Substitutions in a nanobody against a Rhodobacterales transglycosylase

The target, a transglycosylase from Rhodobacterales (possibly a single domain of it): MTRQTQAIRRRTVLGALPLLALAACGDRGGFAFAARPTESPAENLATRTAGSPAPGRRPARRPSSRPSSRTASSATASDPPLYPNETPELRVLINRWADHYRVPRDLVHAQVKRESRHQPHVRAGPYWGLMQLLPQTARTMGFSGPNERLLDPDVNLQYGVKYLAGAWLVSGGDKTQAMKWYARGYYYEAKRLGLLKETGLI

The starting nanobody, numbered sequentially along the chain: QVQLQESGGGLVQPGGSLRLSCAASGSISSILWMGWYRQVPGKERELVATISNVGYTRFADSARGRFTISRGNAKNTVYLQMNNLKPEDTAVYYCWSLNLTPFGGETWGQGTQVTVSS

In silico complex, binder last:
Amino acid sequence: MTRQTQAIRRRTVLGALPLLALAACGDRGGFAFAARPTESPAENLATRTAGSPAPGRRPARRPSSRPSSRTASSATASDPPLYPNETPELRVLINRWADHYRVPRDLVHAQVKRESRHQPHVRAGPYWGLMQLLPQTARTMGFSGPNERLLDPDVNLQYGVKYLAGAWLVSGGDKTQAMKWYARGYYYEAKRLGLLKETGLI
Amino acid sequence: QVQLQESGGGLVQPGGSLRLSCAASGSISSILWMGWYRQVPGKERELVATISNVGYTRFADSARGRFTISRGNAKNTVYLQMNNLKPEDTAVYYCWSLNLTPFGGETWGQGTQVTVSS
């Protein structure tokens, strides 16, 4: 699938066909930007669901060592309770990168849950880590080095939340559409809105 | 900083109309999107309609076809025309903006009550 390579090149080729919205399969869908034609969300969900059993019940909050209420409130009062595989340390990283790129925290939490169920080492086909980044997408966002670095949650969030920030900007405030743009790619929508530089796609 | 001020809320009967206004001040050249969210007590805020600095619009499904959004002459004011209002449209309506900065950012108004009831 050409979606895994040269995301940048693909975006320039597809500028003329937003029709597109549907054509997320193949040419248009900003293929290189984490999008897959049909299986991406379902495949990732199945993988993440299978990998998130009770062990992620936050072993870091072993009942005897610390009251679990502290873990439940390690985020701000507006944050959701920790997810089954989410540690307090991971929550801090998610919130820091959300705030750094000024993406709503709940949007980033929802995306991470959808992509990996908070499991930093998940690999599903060509997709890597916590936010299921294609390496080409990460490189477009400024990542360098071996792909294995994308299994580090801090690295993955740095570039994954940056990519989500672009989807958020083109969404016009619609968080559901932002998540769809993340999965499909948004090069042509960013171009239409005059946001290619602001989203880091050029 | 951007500041947002709403006006135009009120009480109207089902089938009626209201026009909301939102005026932005401060760093208005940084605004990418302006528009409205609404909040029913006990629920999260939800997008109603937004308009970009170049005129593209977004609408929630519940608003599409009944509401229109437009910008004023100076581009720092946004209007939401709400037609054929239903009791389900009863909510506090918040003006909202998404700003271009080195990293964007949201700004919220204080809200105006819209009540649709007989």

All structures and binding effects here come from computed predictions, not from measurements.

1. What changing the binder's glutamate 106 to valine does, basically, is reduce predicted binding. In CDR3, Glu106 rests against the target's Trp168, whereas valine hardly reaches it. The binder shifts, and its Leu47 loses contact with the target's Gly173. A short, branched side chain is probably a poor substitute for a long, flexible one here, and the starting design remains the running best.

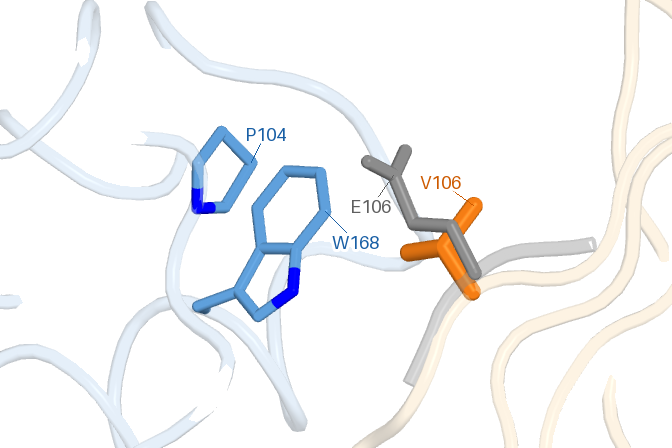
Glutamate 106 to valine beside the target's Pro104 and Trp168, with the old side chain gray, the new one orange and target residues blue. Throughout, dashed lines are the polar contacts of just the one model drawn; the discussion ignores those that don't recur across predictions.

2. With threonine 101 changed to aspartate, binding is expected to decrease relative to the running best. The binder's Thr101, in CDR3, has no consistent partner. Aspartate forms a salt bridge with the target's Arg184, but in a different binding pose, which apparently offers less overall.

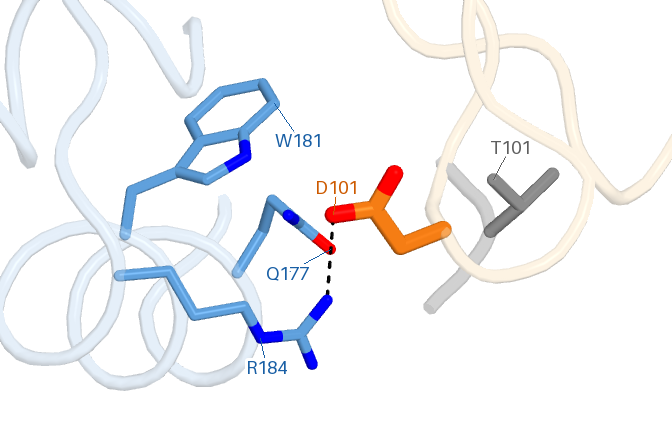
Threonine 101 to aspartate near the target's Gln177, Trp181 and Arg184, with the old binder overlaid on the new pose.

3. The predicted verdict on glutamate 106 to aspartate is greatly reduced binding. The contact with the target's Trp168 gives way to a salt bridge with its Arg192, and the binder docks differently. Aspartate keeps the charge but is one methylene shorter, so, as with valine, reach may be the problem.

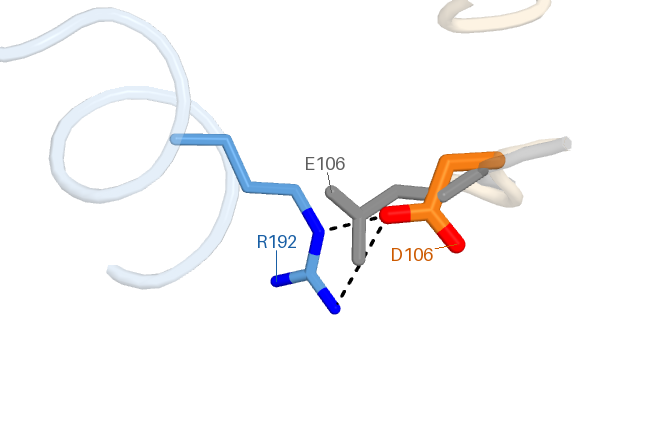
Glutamate 106 to aspartate near the target's Arg192, with the old binder overlaid on the new pose.

4. If phenylalanine 103 to arginine and glutamate 106 to aspartate are made together, binding is likely to be much poorer. These CDR3 residues originally lie against the target's Tyr101 and Trp168, respectively, but the candidate cannot be placed reliably on the target. Aspartate 106 already does badly alone, so this says little about the arginine.

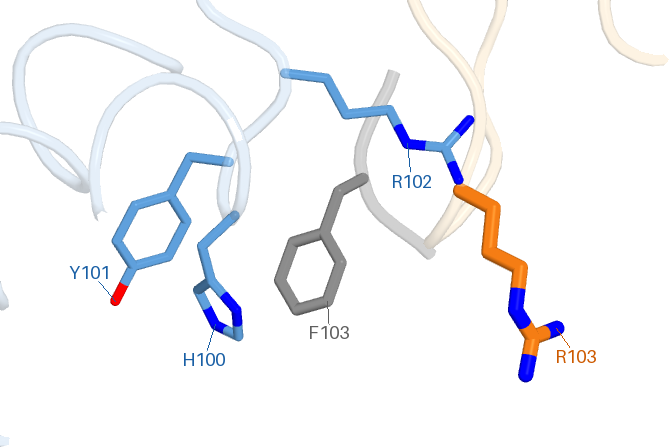
Phenylalanine 103 to arginine, overlaid on the earlier pose beside the target's His100, Tyr101 and Arg102.

5. Pairing tryptophan 33 to serine with arginine 58 to phenylalanine sharply reduces predicted binding. In CDR1, Trp33 hydrogen-bonds to the backbone of the target's Leu169 and covers its Gly172 and Leu193. In CDR2, Arg58 hydrogen-bonds to the target's Val170 backbone and forms a salt bridge with Glu189, though it sits near the similarly charged Arg192. With both replaced, no dependable pose emerges, and their effects cannot be separated.

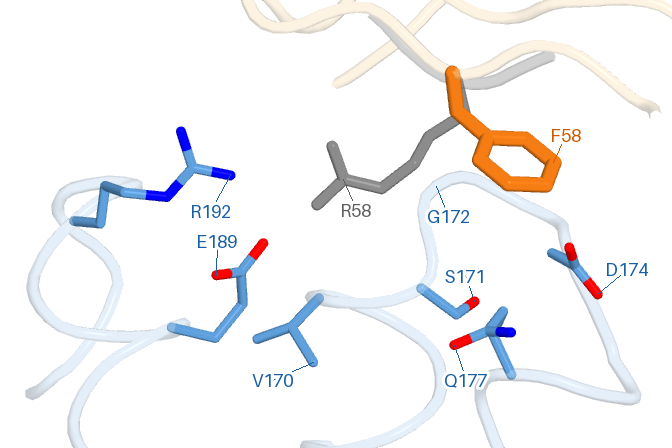
Arginine 58 to phenylalanine, overlaid on the earlier pose near the target's Val170, Glu189 and Arg192.

6. Once phenylalanine 103 becomes serine, binding is expected to fall far below that of the running best. The ring that leans on the target's Tyr101 is gone, and the binder's placement becomes uncertain. A small polar residue may supply too little nonpolar surface, or leave CDR3 too loose.

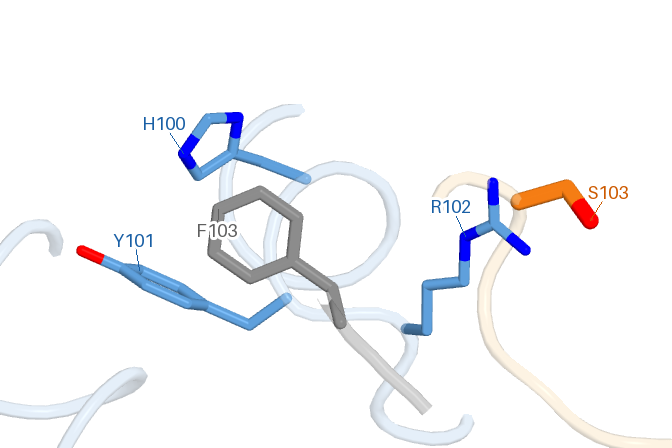
Phenylalanine 103 to serine, overlaid on the earlier pose beside the target's His100, Tyr101 and Arg102.

7. The verdict on leucine 98 to isoleucine is reduced binding, as modelled. Either side chain at this CDR3 position sits against the target's Trp168 and Leu169. Nearby, the binder's Leu100 loses the target's Leu169, while its Phe103 picks up the target's Glu198. Branching closer to the backbone probably disturbs the fit of the loop, even with size and hydrophobicity unchanged.

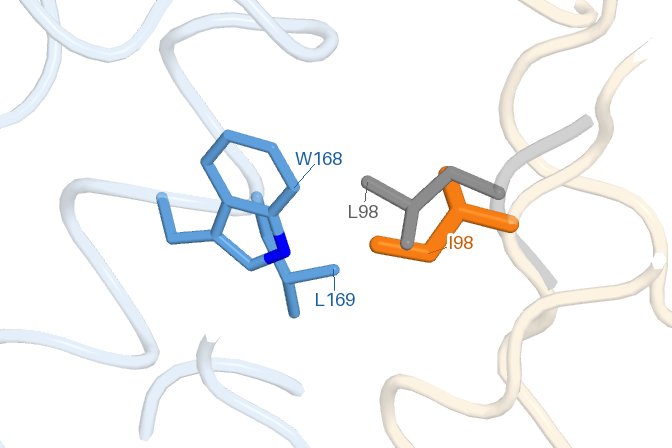
Leucine 98 to isoleucine beside the target's Trp168 and Leu169.

8. If glycine 104 is changed to aspartate, binding is likely to be much poorer. This CDR3 glycine only grazes the target's Tyr101 and Arg102. Aspartate pairs with the target's Arg192 in another pose altogether. The loop may depend on glycine's backbone freedom, or tolerate a negative charge poorly here.

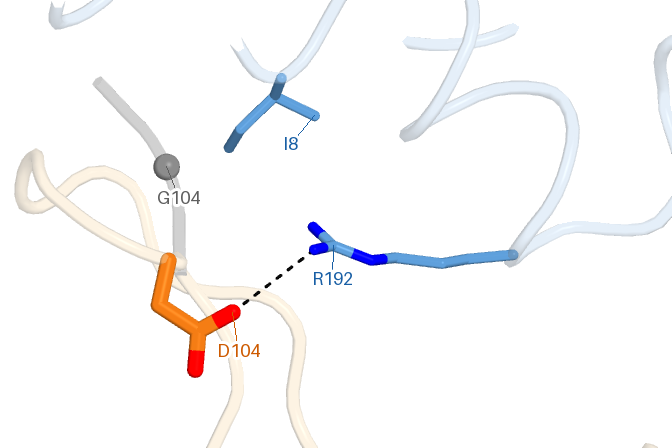
Glycine 104 to aspartate near the target's Ile8 and Arg192, with the old binder overlaid on the new pose.

9. What tryptophan 96 to serine does, basically, is lower predicted binding. The binder's Trp96, in CDR3, lies across the target's Trp168, Gly172 and Gly173. Serine instead hydrogen-bonds to the target's Arg102 in a changed pose. Glycines leave backbone exposed for a broad, flat ring to cover, which serine presumably cannot make up for.

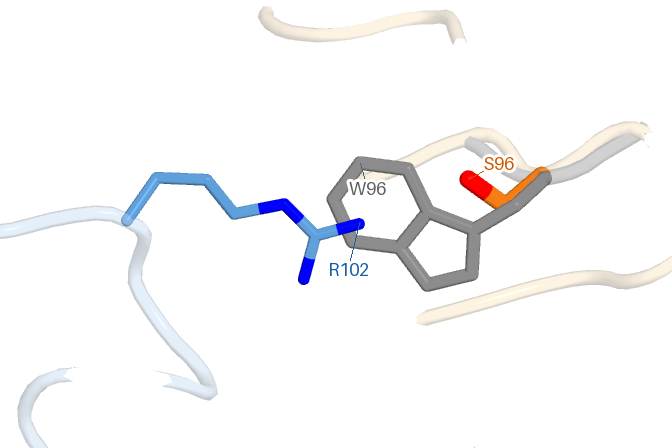
Tryptophan 96 to serine near the target's Arg102, with the old binder overlaid on the new pose.

10. With tyrosine 56 changed to tryptophan, binding is expected to stay about level with the running best. Both rings at this CDR2 position rest on the target's Arg192 and Leu193. The pose shifts, easing the binder's Arg58 away from the target's Arg192, but Leu100 and Glu106 lose their respective target partners, Glu198 and Trp168. Gains and losses may cancel, and tyrosine stays.

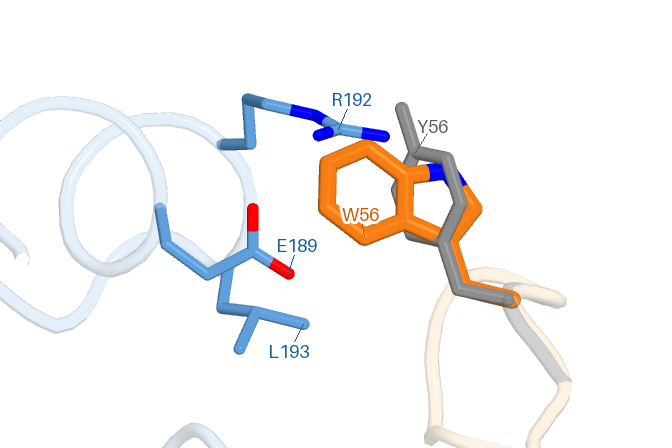
Tyrosine 56 to tryptophan near the target's Glu189, Arg192 and Leu193, with the old binder overlaid on the new pose.

11. The predicted verdict on glutamate 106 to glutamine is improved binding. Glutamine only brushes the target's Pro104 and Trp168, so its own contacts hardly explain this. Elsewhere, the binder's Leu100 trades the target's Glu198 for Leu195, Phe103 takes up Glu198, and Arg58 is no longer close to the target's Arg192. Keeping glutamate's length without its charge, which neither valine nor aspartate does, may let CDR3 settle better. This candidate becomes the running best.

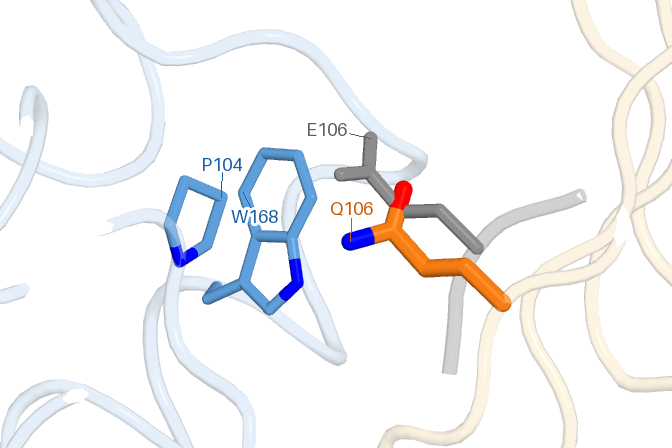
Glutamate 106 to glutamine beside the target's Pro104 and Trp168.

12. If phenylalanine 103 is changed to proline, binding is likely to be better. In the running best, the phenylalanine lies against the target's Leu169 and Glu198, while proline makes only light contact with its Tyr101, Arg102 and Leu169. The contacts do not account for the gain. Unlike serine, proline is nonpolar and restricts the backbone, so together with the binder's Pro102 it may hold a useful loop shape. It is carried forward alongside Gln106.

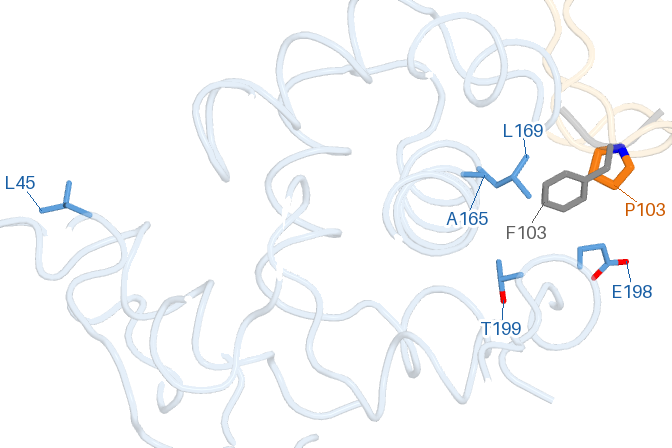
Phenylalanine 103 to proline, with target residues including Ala165, Leu169 and Glu198.

13. Changing leucine 98 to glutamate cuts predicted binding steeply. Glutamate keeps contact with the target's Leu169 and hydrogen-bonds to its Trp168, but the pose shifts and the binder's Leu100 comes off the target's Leu195. Putting a charge against this hydrophobic patch probably costs more in shed water than the hydrogen bond returns.

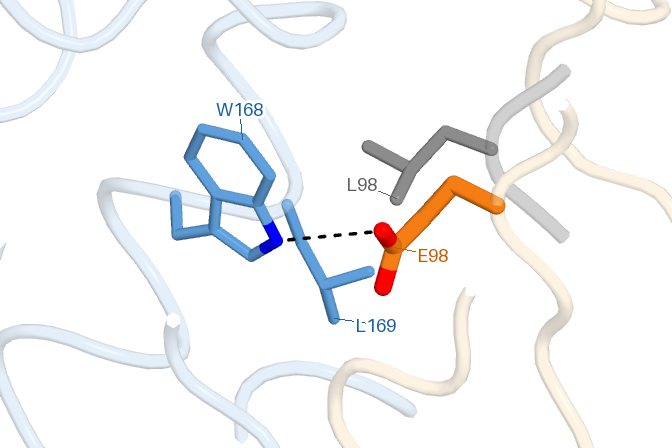
Leucine 98 to glutamate beside the target's Trp168 and Leu169.

14. Once tyrosine 56 to valine and glycine 104 to serine are combined, binding is expected to decrease relative to the running best. Valine still meets the target's Arg192 and Leu193, but lacks the hydrogen bond that Tyr56 now makes to Arg192. Serine, like glycine, skims the target's Arg102 and Leu169. The binder's Leu100 and Gln106 gain contact with the target's Leu169 and Trp168, but its Pro102 leaves the target's Arg102 and its Arg58 again approaches Arg192. Either substitution could be responsible.

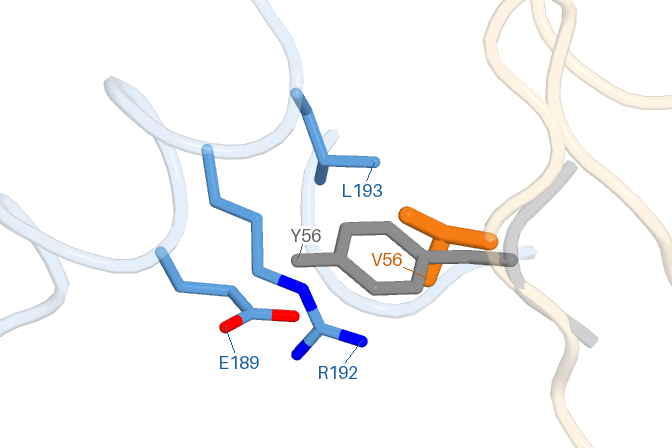
Tyrosine 56 to valine near the target's Glu189, Arg192 and Leu193.

15. The verdict on leucine 100 to lysine plus glycine 105 to alanine, both in CDR3, is improved binding in the prediction. Lysine keeps leucine's contact with the target's Leu195, reaches its Glu198 and hydrogen-bonds to the backbone of its Gly194. That suits a long nonpolar stem with a charged tip. Alanine, like glycine, scarcely meets the target's Arg102, and the binder's Pro103 settles against Glu198. Lysine shows the more visible change, but neither substitution is tested alone. Both enter the running best.

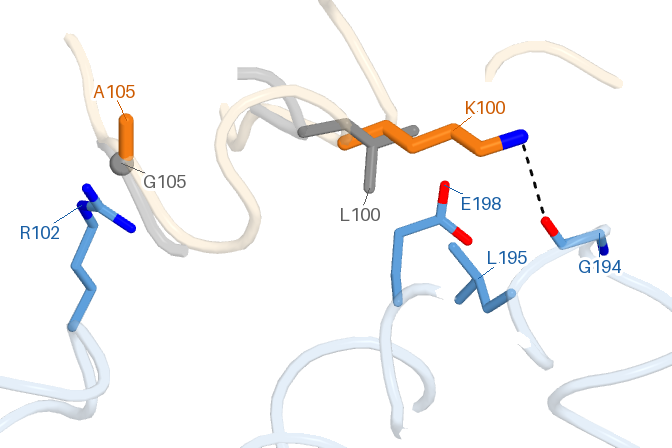
Leucine 100 to lysine and glycine 105 to alanine, with the target's Arg102, Gly194, Leu195 and Glu198.

16. If glycine 104 to aspartate is made in this updated loop, binding is likely to be far poorer. Glycine lightly touches the target's Arg102 and Leu169, whereas aspartate finds no lasting partner. The pose shifts, bringing the binder's Ala105 onto the target's Arg102 but costing Lys100 its hydrogen bond to Gly194 and Pro103 its contact with Glu198. As in candidate 8, aspartate seems to upset how the loop sits.

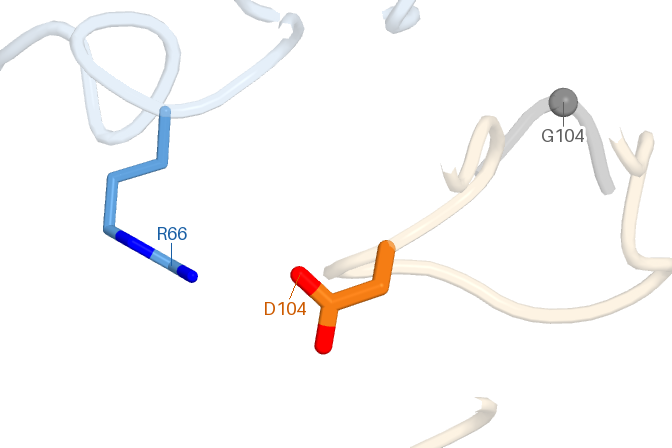
Glycine 104 to aspartate with the target's Arg66, and the old binder overlaid on the new pose.

17. What arginine 58 to serine does, basically, is leave predicted binding about as it was. Arginine hydrogen-bonds to the target's Val170 backbone, rests on Ser171 and forms a salt bridge with Glu189. Serine merely brushes the target's Ser171, Gly172 and Asp174. Arginine's polar bonds may only just repay the cost of pulling it out of water. This hints that losing Trp33 matters in candidate 5, though phenylalanine at 58 could also be responsible. Arginine is retained.

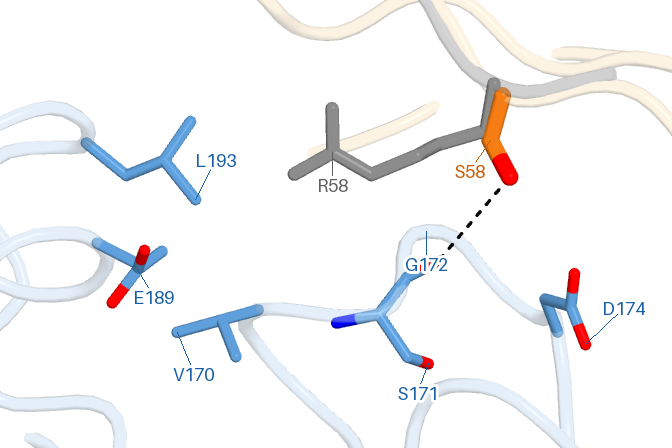
Arginine 58 to serine, with target residues including Val170, Ser171 and Glu189.

18. With phenylalanine 59 changed to tyrosine, binding is expected to stay roughly level with the running best. The binder's Phe59, in CDR2, only just reaches the target's Asp174, and tyrosine has no regular partner. The added hydroxyl seems too peripheral to matter, and it is not carried forward.

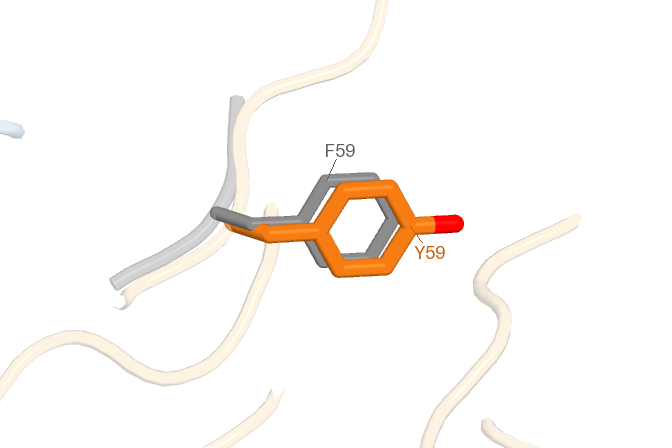
Phenylalanine 59 to tyrosine, with no target residue near enough to draw.

The best design overall is candidate 15, carrying Lys100, Pro103, Ala105 and Gln106. It is predicted to bind far better than the starting nanobody, with a confidently modelled interface.

Its sequence: QVQLQESGGGLVQPGGSLRLSCAASGSISSILWMGWYRQVPGKERELVATISNVGYTRFADSARGRFTISRGNAKNTVYLQMNNLKPEDTAVYYCWSLNKTPPGAQTWGQGTQVTVSS

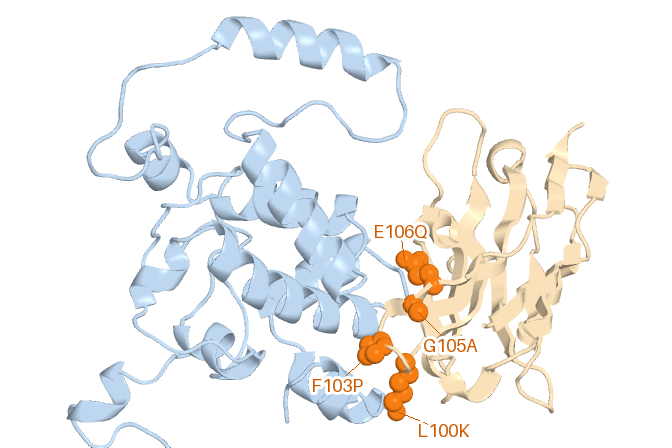
The final complex, with the target pale blue, the binder pale orange and the side chains that differ from the start as orange spheres.

The predictions favor a binder that covers the target's helical Trp168 and Leu169 and the following Gly172–Gly173 loop with aromatic and nonpolar side chains. The binder's Trp96 and Leu98 have the clearest support, with Leu32, Trp33 and Leu47 completing the cover. Its Trp33, Thr50 and Tyr37 also hydrogen-bond to the target backbone at Leu169, Gly172 and Gly173, respectively, although none is tested alone. Against the target's Arg192 and Leu193, either tyrosine or tryptophan serves at binder position 56, while positions 58 and 59 allow some latitude.

In CDR3, the predictions favor a long, neutral glutamine at 106, glycine retained at 104, and proline at 103. In the final model, that proline makes a backbone hydrogen bond to the target's Arg102 and rests on its Leu169 and Glu198. Lysine at 100, reaching the target's Gly194, Leu195 and Glu198, is favored in combination with alanine at 105.

They disfavor serine at binder positions 96 and 103, isoleucine or glutamate at 98, and short side chains at 106. Above all, every acidic substitution tried in CDR3 lowers predicted binding, even when it forms a salt bridge with a target arginine, so a new charge pair is best judged by what happens to the rest of the interface.